# Mutations in a minibinder against Hymenobacter busanensis ester cyclase

The target was the ester cyclase of Hymenobacter busanensis.

Target sequence: MPMRPLHSTLLFRWFDEVWNQDRPDVIPALVHTEATIRGLVPDDDARGPAAFRAFYDQFRADFQDIHIEVEKVVSEDDYEVALCAVRAQHRTSGTPVSFSGLCMVHLQDGQIYEGWNHFDFGKLQEQLAPAAAMA

Starting binder sequence: DEDEEEIRYRLRKDIKKYYKLESEFLELMKEFLNSDDKDSLRLAFEAFALFNFIGEKFFGSDFDSEDFKEALEEAEKIIKILKEYREKRKR

Backbone model:
């Protein structure tokens, strides 16, 4: 299985530019209009950049100082898998949070056509439990 | 035969089980993706692809259908395979 340099992968660019640099203009450049995005939005019928943008906007409304470290990317054919470490601060409580996630994408013509996300939102919720009880 | 409340309880239990298996999968994947061993990396990629299909089947199927039940069993099998491979490497 050939290894590409981390910085040359699409997923590294995706997390770094979209999330770490807060550049939502990159979303429609890297996400195909018919792309499926699993594991972030409850609506499986949602497609393309707008579906992801809605999640992105909501997450940024709830959290600040977001940083996603891409620890590793494995590539094979038109697929990439990333291991990610997320850090952020919950806006209303001020609580710092951290959790892990996995992302797999199927790429065509330099764009994401399918994405599967397995981020540990359960661990996120555990960290916020005292703040949620006060609300 | 089963009333609506019993069905909702069983669905919630199965969804919770799926997410518990997903969390276990994530922790195992951290180990395999950080390995320098090519066979471990290949297994991680293949297991990830299979787990994606399992998730699509689990959430895309009617509750209690054959596909729904099979998805949960398949998730358990993937976790078992990864754990067994990890134990073999320790030897």
């Amino acid at each position: 299985m050939p290894m590409r340099p981390l910085h040359s992968t699409l997923l590294f660019r995706w997390f770094d530019e979209v999330w770490n640099q807060d550049r939502p203009d990159v979303i429609p450049a890297l996400v195909h209009t018919e792309a499926t995005i699993r594991g972030l939005v409850p609506d499986d019928d949602a497609r393309g950049p707008a579906a992801f943008r809605a999640f992105y906007d909501q997450f940024r409304a709830d959290f600040q100082d977001i940083h996603i470290e891409v620890e590793k990317v494995v590539s094979e054919d038109d697929y990439e898998v990333a291991l990610c470490a997320v850090r952020a601060q919950h806006r209303t409580s001020g609580t710092p949070v951290s959790f892990s996630g996995l992302c797999m994408v199927h790429l065509q013509d330099g764009q994401i056509y399918e994405g599967w996300n397995h981020f540990d939102f359960g661990k996120l919720q555990e960290q916020l439990a005292p703040a949620a009880a006060m609300a | 035969d089963e009333d609506e409340e019993e069905i909702r309880y069983r669905l919630r239990k199965d969804i919770k089980k799926y997410y518990k298996l997903e969390s276990e999968f994530l922790e195992l994947m951290k180990e395999f993706l950080n390995s320098d061993d090519k066979d471990s990396l290949r297994l991680a990629f293949e297991a990830f692809a299979l787990f994606n299909f399992i998730g699509e089947k689990f959430f895309g199927s009617d509750f209690d259908s054959e596909d729904f039940k099979e998805a949960l069993e398949e998730a358990e099998k993937i976790i078992k395979i990864l754990k067994e491979y990890r134990e073999k490497r320790k030897r």

All structures and effects on binding were computed predictions rather than measurements.

## Trial 1: Tyr19Asn and Lys38Arg

With Tyr19Asn and Lys38Arg, predicted binding appeared essentially unaffected. Neither Tyr19, in binder helix 1, nor Lys38, in helix 2, had a steady contact, and their replacements only grazed target Gly122 and Met1, respectively. Both positions probably lay too near the edge of the interface to matter much. Only improvements were carried forward, so the starting design remained the running best.

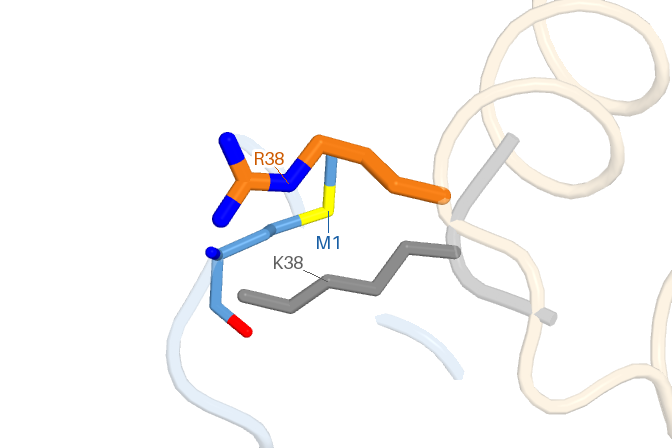
Lys38Arg near target Met1, with the old side chain gray, the new one orange and the target blue. These views use one predicted model apiece and draw its polar contacts as dashes; the text counts only contacts that most of the models share.

## Trial 2: Leu33Met and Leu41Arg

Leu33Met with Leu41Arg was predicted to be strongly destabilizing for binding. In helix 1, Leu33 had rested on target Val81 and formed a backbone hydrogen bond with target Lys72. Methionine reached more hydrophobic residues but lost that bond. In helix 2, Arg41 put a positive charge where leucine had brushed the same lysine, which may have been unfavorable.

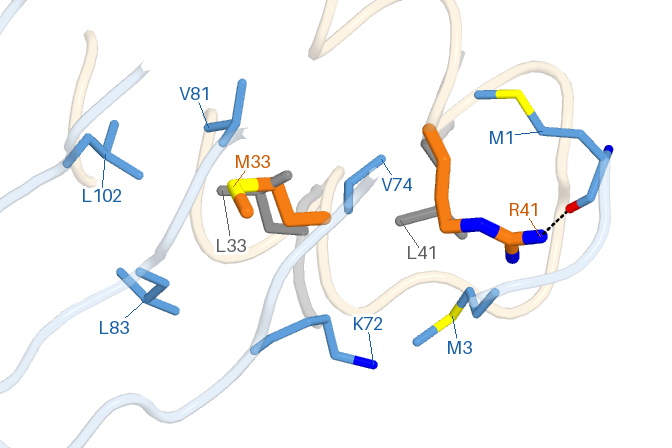
Leu33Met and Leu41Arg with target Lys72, Val74, Val81, Leu83 and Leu102.

## Trial 3: Lys38Arg and Gly55Thr

The predicted consequence of Lys38Arg and Gly55Thr was strengthened binding. In helix 2, Thr55 packed against target His118, where glycine had offered no side chain. Binder Arg38 again only grazed target Met1, while binder Arg42 gained a salt bridge to target Glu76. Both the packing and the salt bridge may have helped, although neither mutation was tested alone. This variant became the running best.

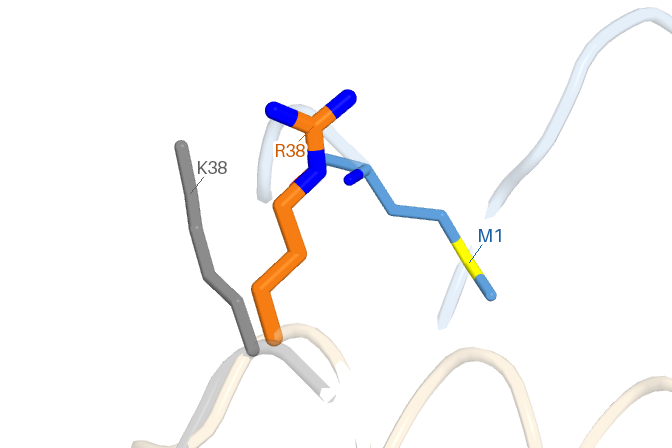
Lys38Arg beside target Met1.

## Trial 4: Leu26Pro and Asn34Asp

For the Leu26Pro and Asn34Asp variant, predicted affinity declined sharply. In helix 1, Leu26 had covered target Ser100, Gly101 and Leu102, whereas Asn34 had scarcely reached the target. The complex could not be modelled reliably, so the new contacts were unknown. Proline lacks the backbone amide hydrogen a helix needs and may have distorted this one.

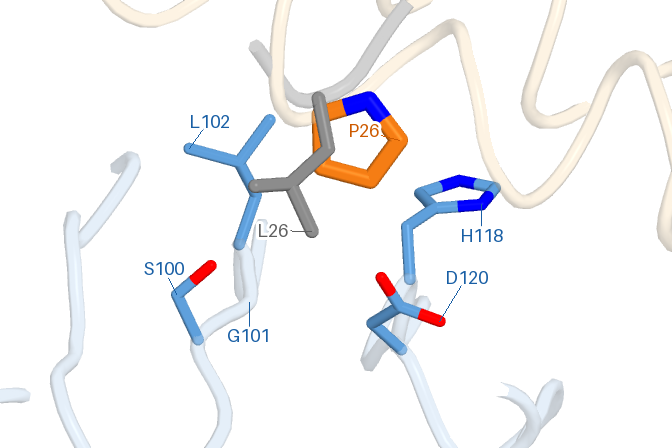
Leu26Pro with target Ser100, Gly101 and Leu102.

## Trial 5: Leu26Met and Asn52Gln

With Leu26Met and Asn52Gln, the modelled grip was much looser than that of the running best. Met26 exchanged target Ser100 for His118 and Asp120. In helix 2, Gln52 still contacted target Trp116 and His118 and added target Arg38. However, binder Glu22 and Thr55 stopped packing against the histidine, suggesting that the longer side chains crowded their neighbors.

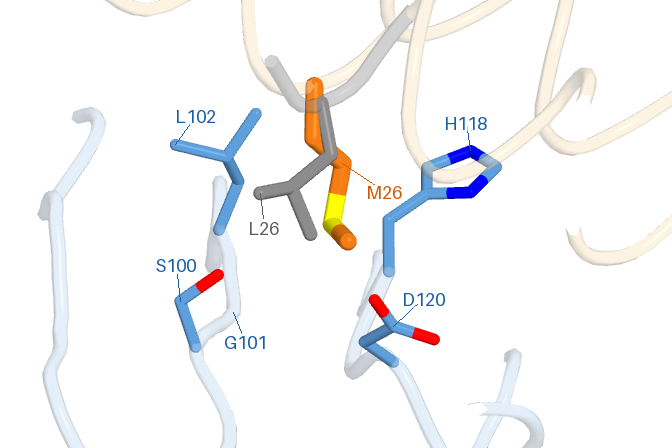
Leu26Met with target Ser100, Leu102, His118 and Asp120.

## Trial 6: Asn34Gln and Asn52Arg

In the presence of Asn34Gln and Asn52Arg, predicted binding appeared greatly diminished. Gln34 settled against target Leu83. Arg52 hydrogen-bonded to the backbone of target Asn117 but lay against target Arg38, a potentially repulsive pairing. Binder Glu22, Phe25 and Leu26 each lost packing, which may have outweighed the additions.

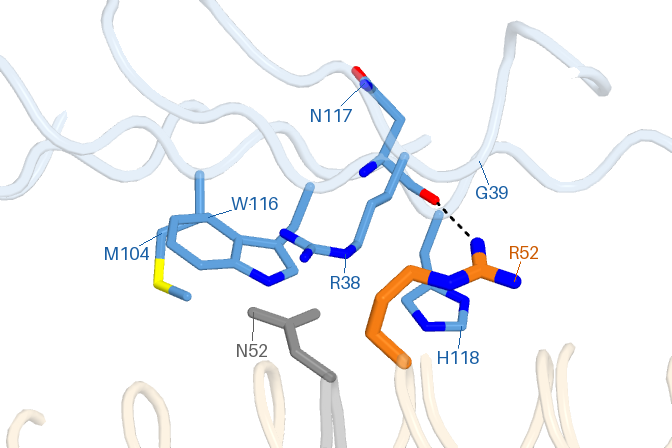
Asn52Arg with target Arg38, Trp116, Asn117 and His118.

## Trial 7: Lys30Glu and Leu33Ile

Lys30Glu with Leu33Ile was computed to be highly destabilizing for binding. In helix 1, Lys30 had lain across target Leu83 and hydrogen-bonded to target Ser100. Glutamate lost the bond and approached target Glu71, probably repelling it. The branched Ile33 contacted target Lys72 and Leu83 but gave up leucine's hold on target Val81.

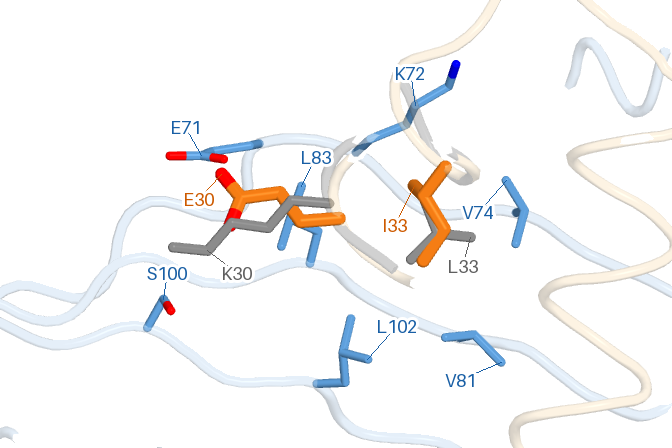
Lys30Glu and Leu33Ile with target Glu71, Lys72, Val81, Leu83 and Ser100.

## Trial 8: Phe48Trp and Glu56Ile

Phe48Trp and Glu56Ile greatly weakened predicted binding. In helix 2, Phe48 had sat among target Val81, Leu102, Cys103, Met104 and His118, while Glu56 had formed a salt bridge with target Arg38 and a hydrogen bond with target Trp116. No dependable binding arrangement emerged. Tryptophan may have been too bulky, and isoleucine could supply neither polar interaction.

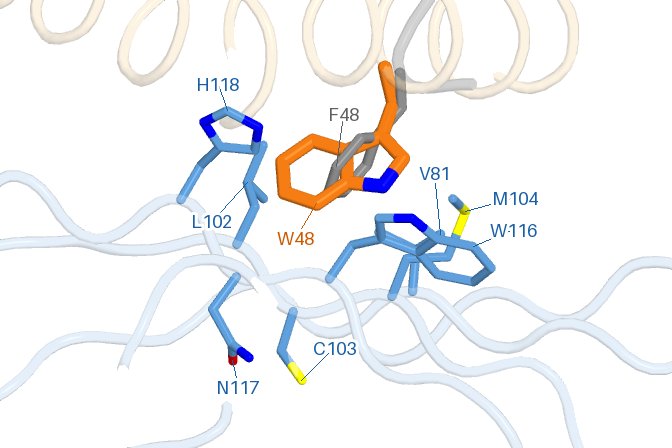
Phe48Trp with target Val81, Leu102, Cys103, Met104 and His118.

## Trial 9: Ser23Thr and Leu41Ile

For the Ser23Thr and Leu41Ile variant, computed affinity declined. In helix 1, Thr23 kept serine's hydrogen bond to target Asp120, and Ile41 remained peripheral. Elsewhere, binder Glu22 and Leu26 lost some packing, and Glu56 lost its bond to target Trp116. Contacts at the mutated positions did not readily explain these losses.

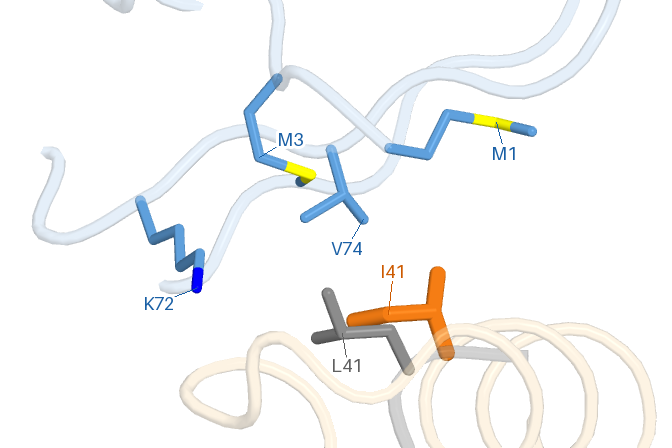
Leu41Ile with target Met1, Met3, Lys72 and Val74.

## Trial 10: Lys30Arg and Leu41Tyr

The variant carrying Lys30Arg and Leu41Tyr had a looser predicted hold than the running best. Arg30 preserved lysine's contacts and added a salt bridge to target Glu71. Tyr41 met target Met3 and hydrogen-bonded to target Lys72. These apparent gains left the outcome unexplained, although binder Leu26 traded target Ser100 for His118 and Asp120.

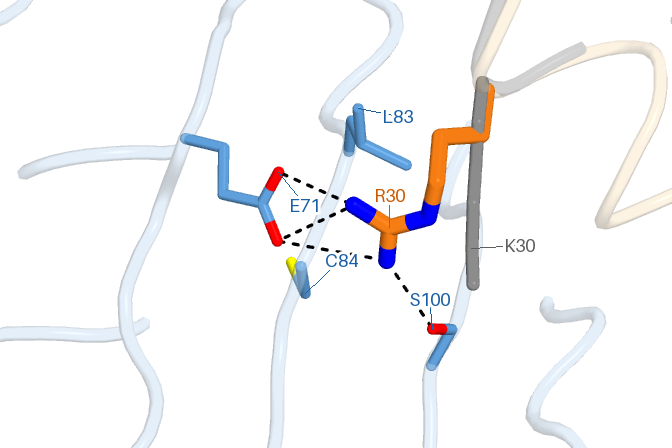
Lys30Arg with target Glu71, Leu83 and Ser100.

## Trial 11: Glu22Asp and Leu26Thr

With Glu22Asp and Leu26Thr in helix 1, modelled binding appeared much reduced. The shorter Asp22 still hydrogen-bonded to target His118 but no longer packed against it, and sat near the like charge of target Asp120. Thr26 also bonded to the histidine, abandoning the target strand from Ser100 to Leu102. A polar contact was probably a poor substitute for leucine's coverage.

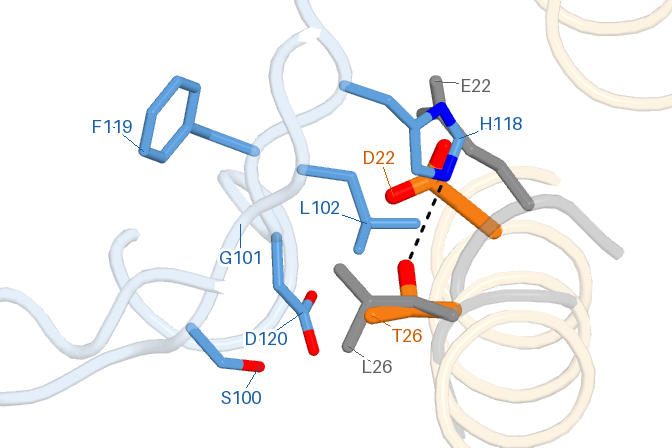
Glu22Asp and Leu26Thr with target Ser100, Leu102, His118 and Asp120.

## Trial 12: Phe51His and Thr55Tyr

Phe51His with Thr55Tyr was predicted to destabilize the complex severely. Both helix 2 positions stayed against target His118, and Tyr55 also reached target Gly39, but the salt bridge from binder Arg42 to target Glu76 disappeared. The more polar ring at 51 or the extra bulk at 55 may have unsettled the helix's fit.

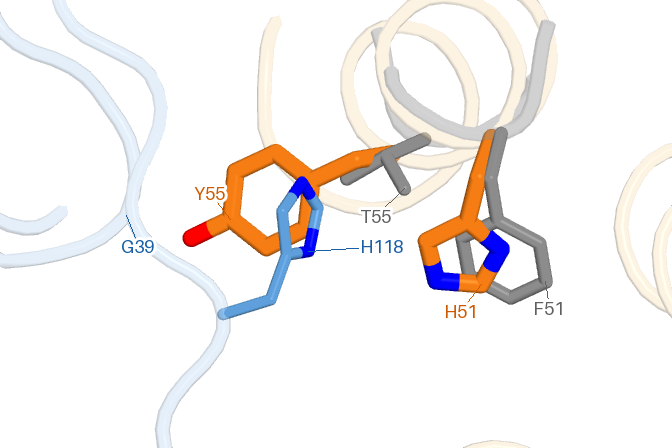
Phe51His and Thr55Tyr with target Gly39 and His118.

## Trial 13: Lys30Asp and Phe45Ile

The computed consequence of Lys30Asp and Phe45Ile was far weaker binding. Asp30 lost the hydrogen bond to target Ser100. In helix 2, Ile45 retained target Glu76, Tyr79 and Met104 but lost phenylalanine's contacts with target Met1 and Val81. The binder shifted, and its Phe48 also left that valine, suggesting a poorer fit to the hydrophobic surface.

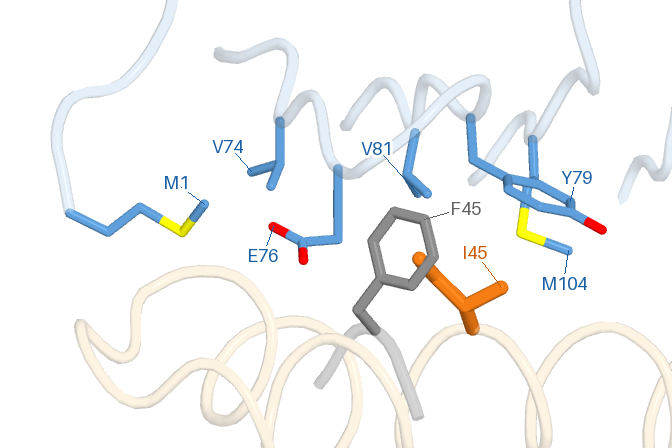
Phe45Ile with target Met1, Glu76, Tyr79, Val81 and Met104.

## Trial 14: Phe51Met and Asn52Tyr

For the Phe51Met and Asn52Tyr variant, expected affinity fell steeply. Met51 stayed against target His118, but Tyr52 bonded to target Arg38 instead of the histidine. Binder Phe25, Leu26 and Phe45 each lost a contact. As with glutamine and arginine, a side chain larger than asparagine may have fitted position 52 poorly.

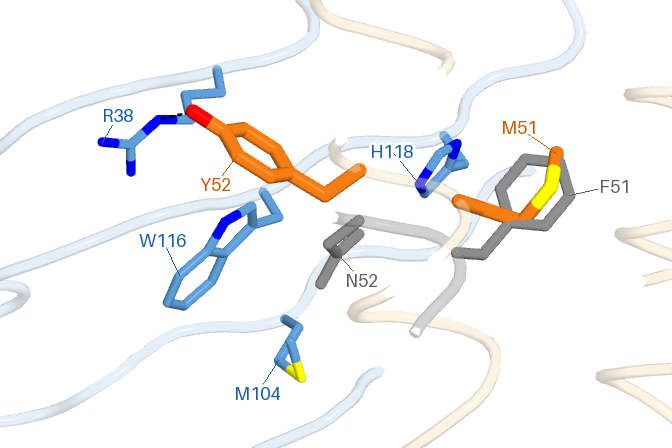
Phe51Met and Asn52Tyr with target Arg38, Trp116 and His118.

## Trial 15: Lys30Val and Phe48Leu

Lys30Val and Phe48Leu loosened the modelled grip. Val30 still touched target Leu83, but its side chain could not hydrogen-bond to target Ser100. Leu48 kept target Val81 and Met104 while losing Leu102, Cys103 and His118, apparently being too small to span the surface that phenylalanine had covered.

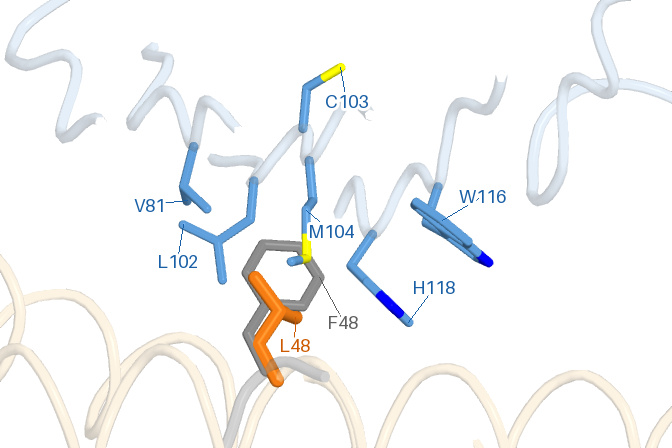
Phe48Leu with target Val81, Leu102, Cys103, Met104 and His118.

## Trial 16: Ser23Gly and Phe45Tyr

In the presence of Ser23Gly and Phe45Tyr, predicted binding appeared sharply diminished. Glycine removed the hydrogen bond to target Asp120 and may have made helix 1 less stable. Tyr45 kept most of phenylalanine's contacts but lost target Glu76, perhaps because its hydroxyl was hard to accommodate.

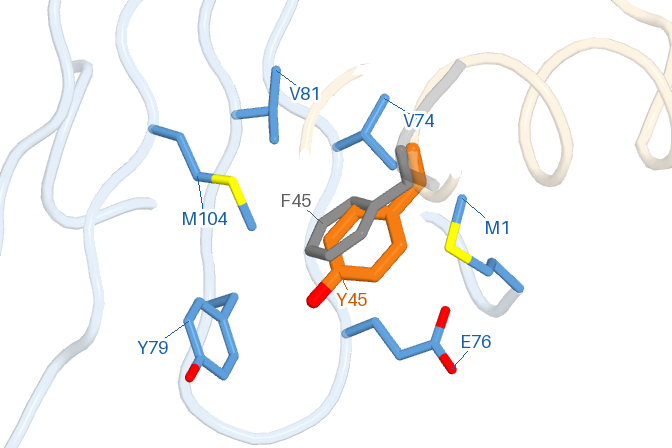
Phe45Tyr with target Glu76, Tyr79, Val81 and Met104.

## Trial 17: Ser23Arg and Ala49Phe

Ser23Arg with Ala49Phe was predicted to be stabilizing for binding. Arg23 replaced serine's hydrogen bond with salt bridges to target Asp120 and Glu126. In helix 2, Ala49 had only skimmed target Met104, whereas phenylalanine packed against both it and target Tyr79. Charge pairing, added hydrophobic burial or both could account for the gain. Both mutations entered the running best.

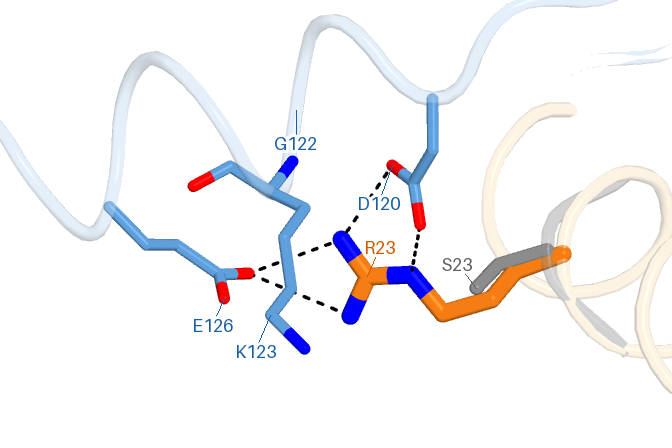
Ser23Arg with target Asp120 and Glu126.

## Trial 18: Leu33Met and Asp36Asn

Leu33Met and Asp36Asn weakened predicted binding relative to the new running best. Met33 kept leucine's contacts and added target Leu83. In a binder loop, Asn36 brushed target Lys72, where aspartate had made no steady contact. These changes did not explain the decline, although the distant binder Glu56 lost its hydrogen bond to target Trp116.

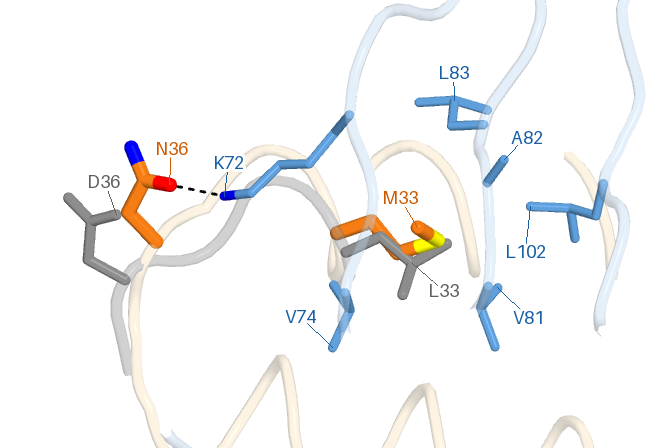
Leu33Met and Asp36Asn with target Lys72, Val81 and Leu83.

## Final design: Ser23Arg, Lys38Arg, Ala49Phe and Gly55Thr

The best design combined the mutations of trials 3 and 17. Its interface was modelled with confidence, and it was predicted to bind better than the starting design.

Final binder sequence: DEDEEEIRYRLRKDIKKYYKLEREFLELMKEFLNSDDRDSLRLAFEAFFLFNFITEKFFGSDFDSEDFKEALEEAEKIIKILKEYREKRKR

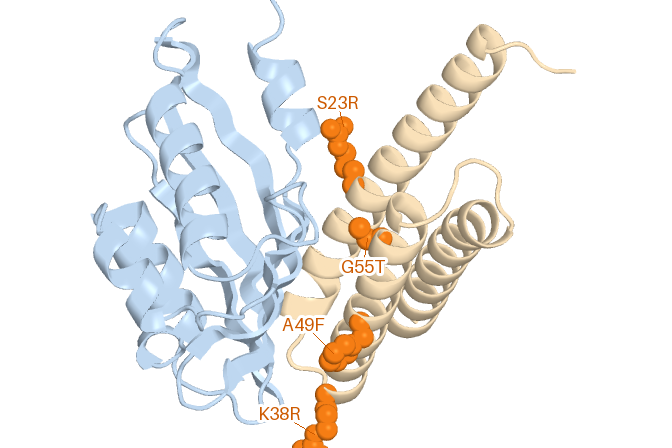
The final complex, with the target pale blue, the binder pale orange and the mutated side chains as orange spheres.

## What the predictions favored

Because mutations came in pairs, preferences at single positions remained inferences. The predictions favored hydrophobic coverage of the target strands around Val81, Leu102 and Met104. Binder Phe25, Leu26, Met29 and Leu33 supplied it from helix 1, and Phe45, Phe48 and Phe49 from helix 2. Target His118 was best surrounded by binder Glu22, Phe51 and the compact Asn52 and Thr55.

Around this core, the favored design matched charges: binder Arg23 with target Asp120 and Glu126, binder Arg42 with target Glu76, and binder Glu56 with target Arg38. Binder Lys30 provided a hydrogen bond to target Ser100.

The predictions argued against acidic residues at binder position 30, larger residues at 52, proline or glycine in helix 1, and even conservative replacements of Leu26, Leu33, Phe45 or Phe48. They favored enlarging small side chains to reach nearby target surface, provided that the established packing was largely preserved.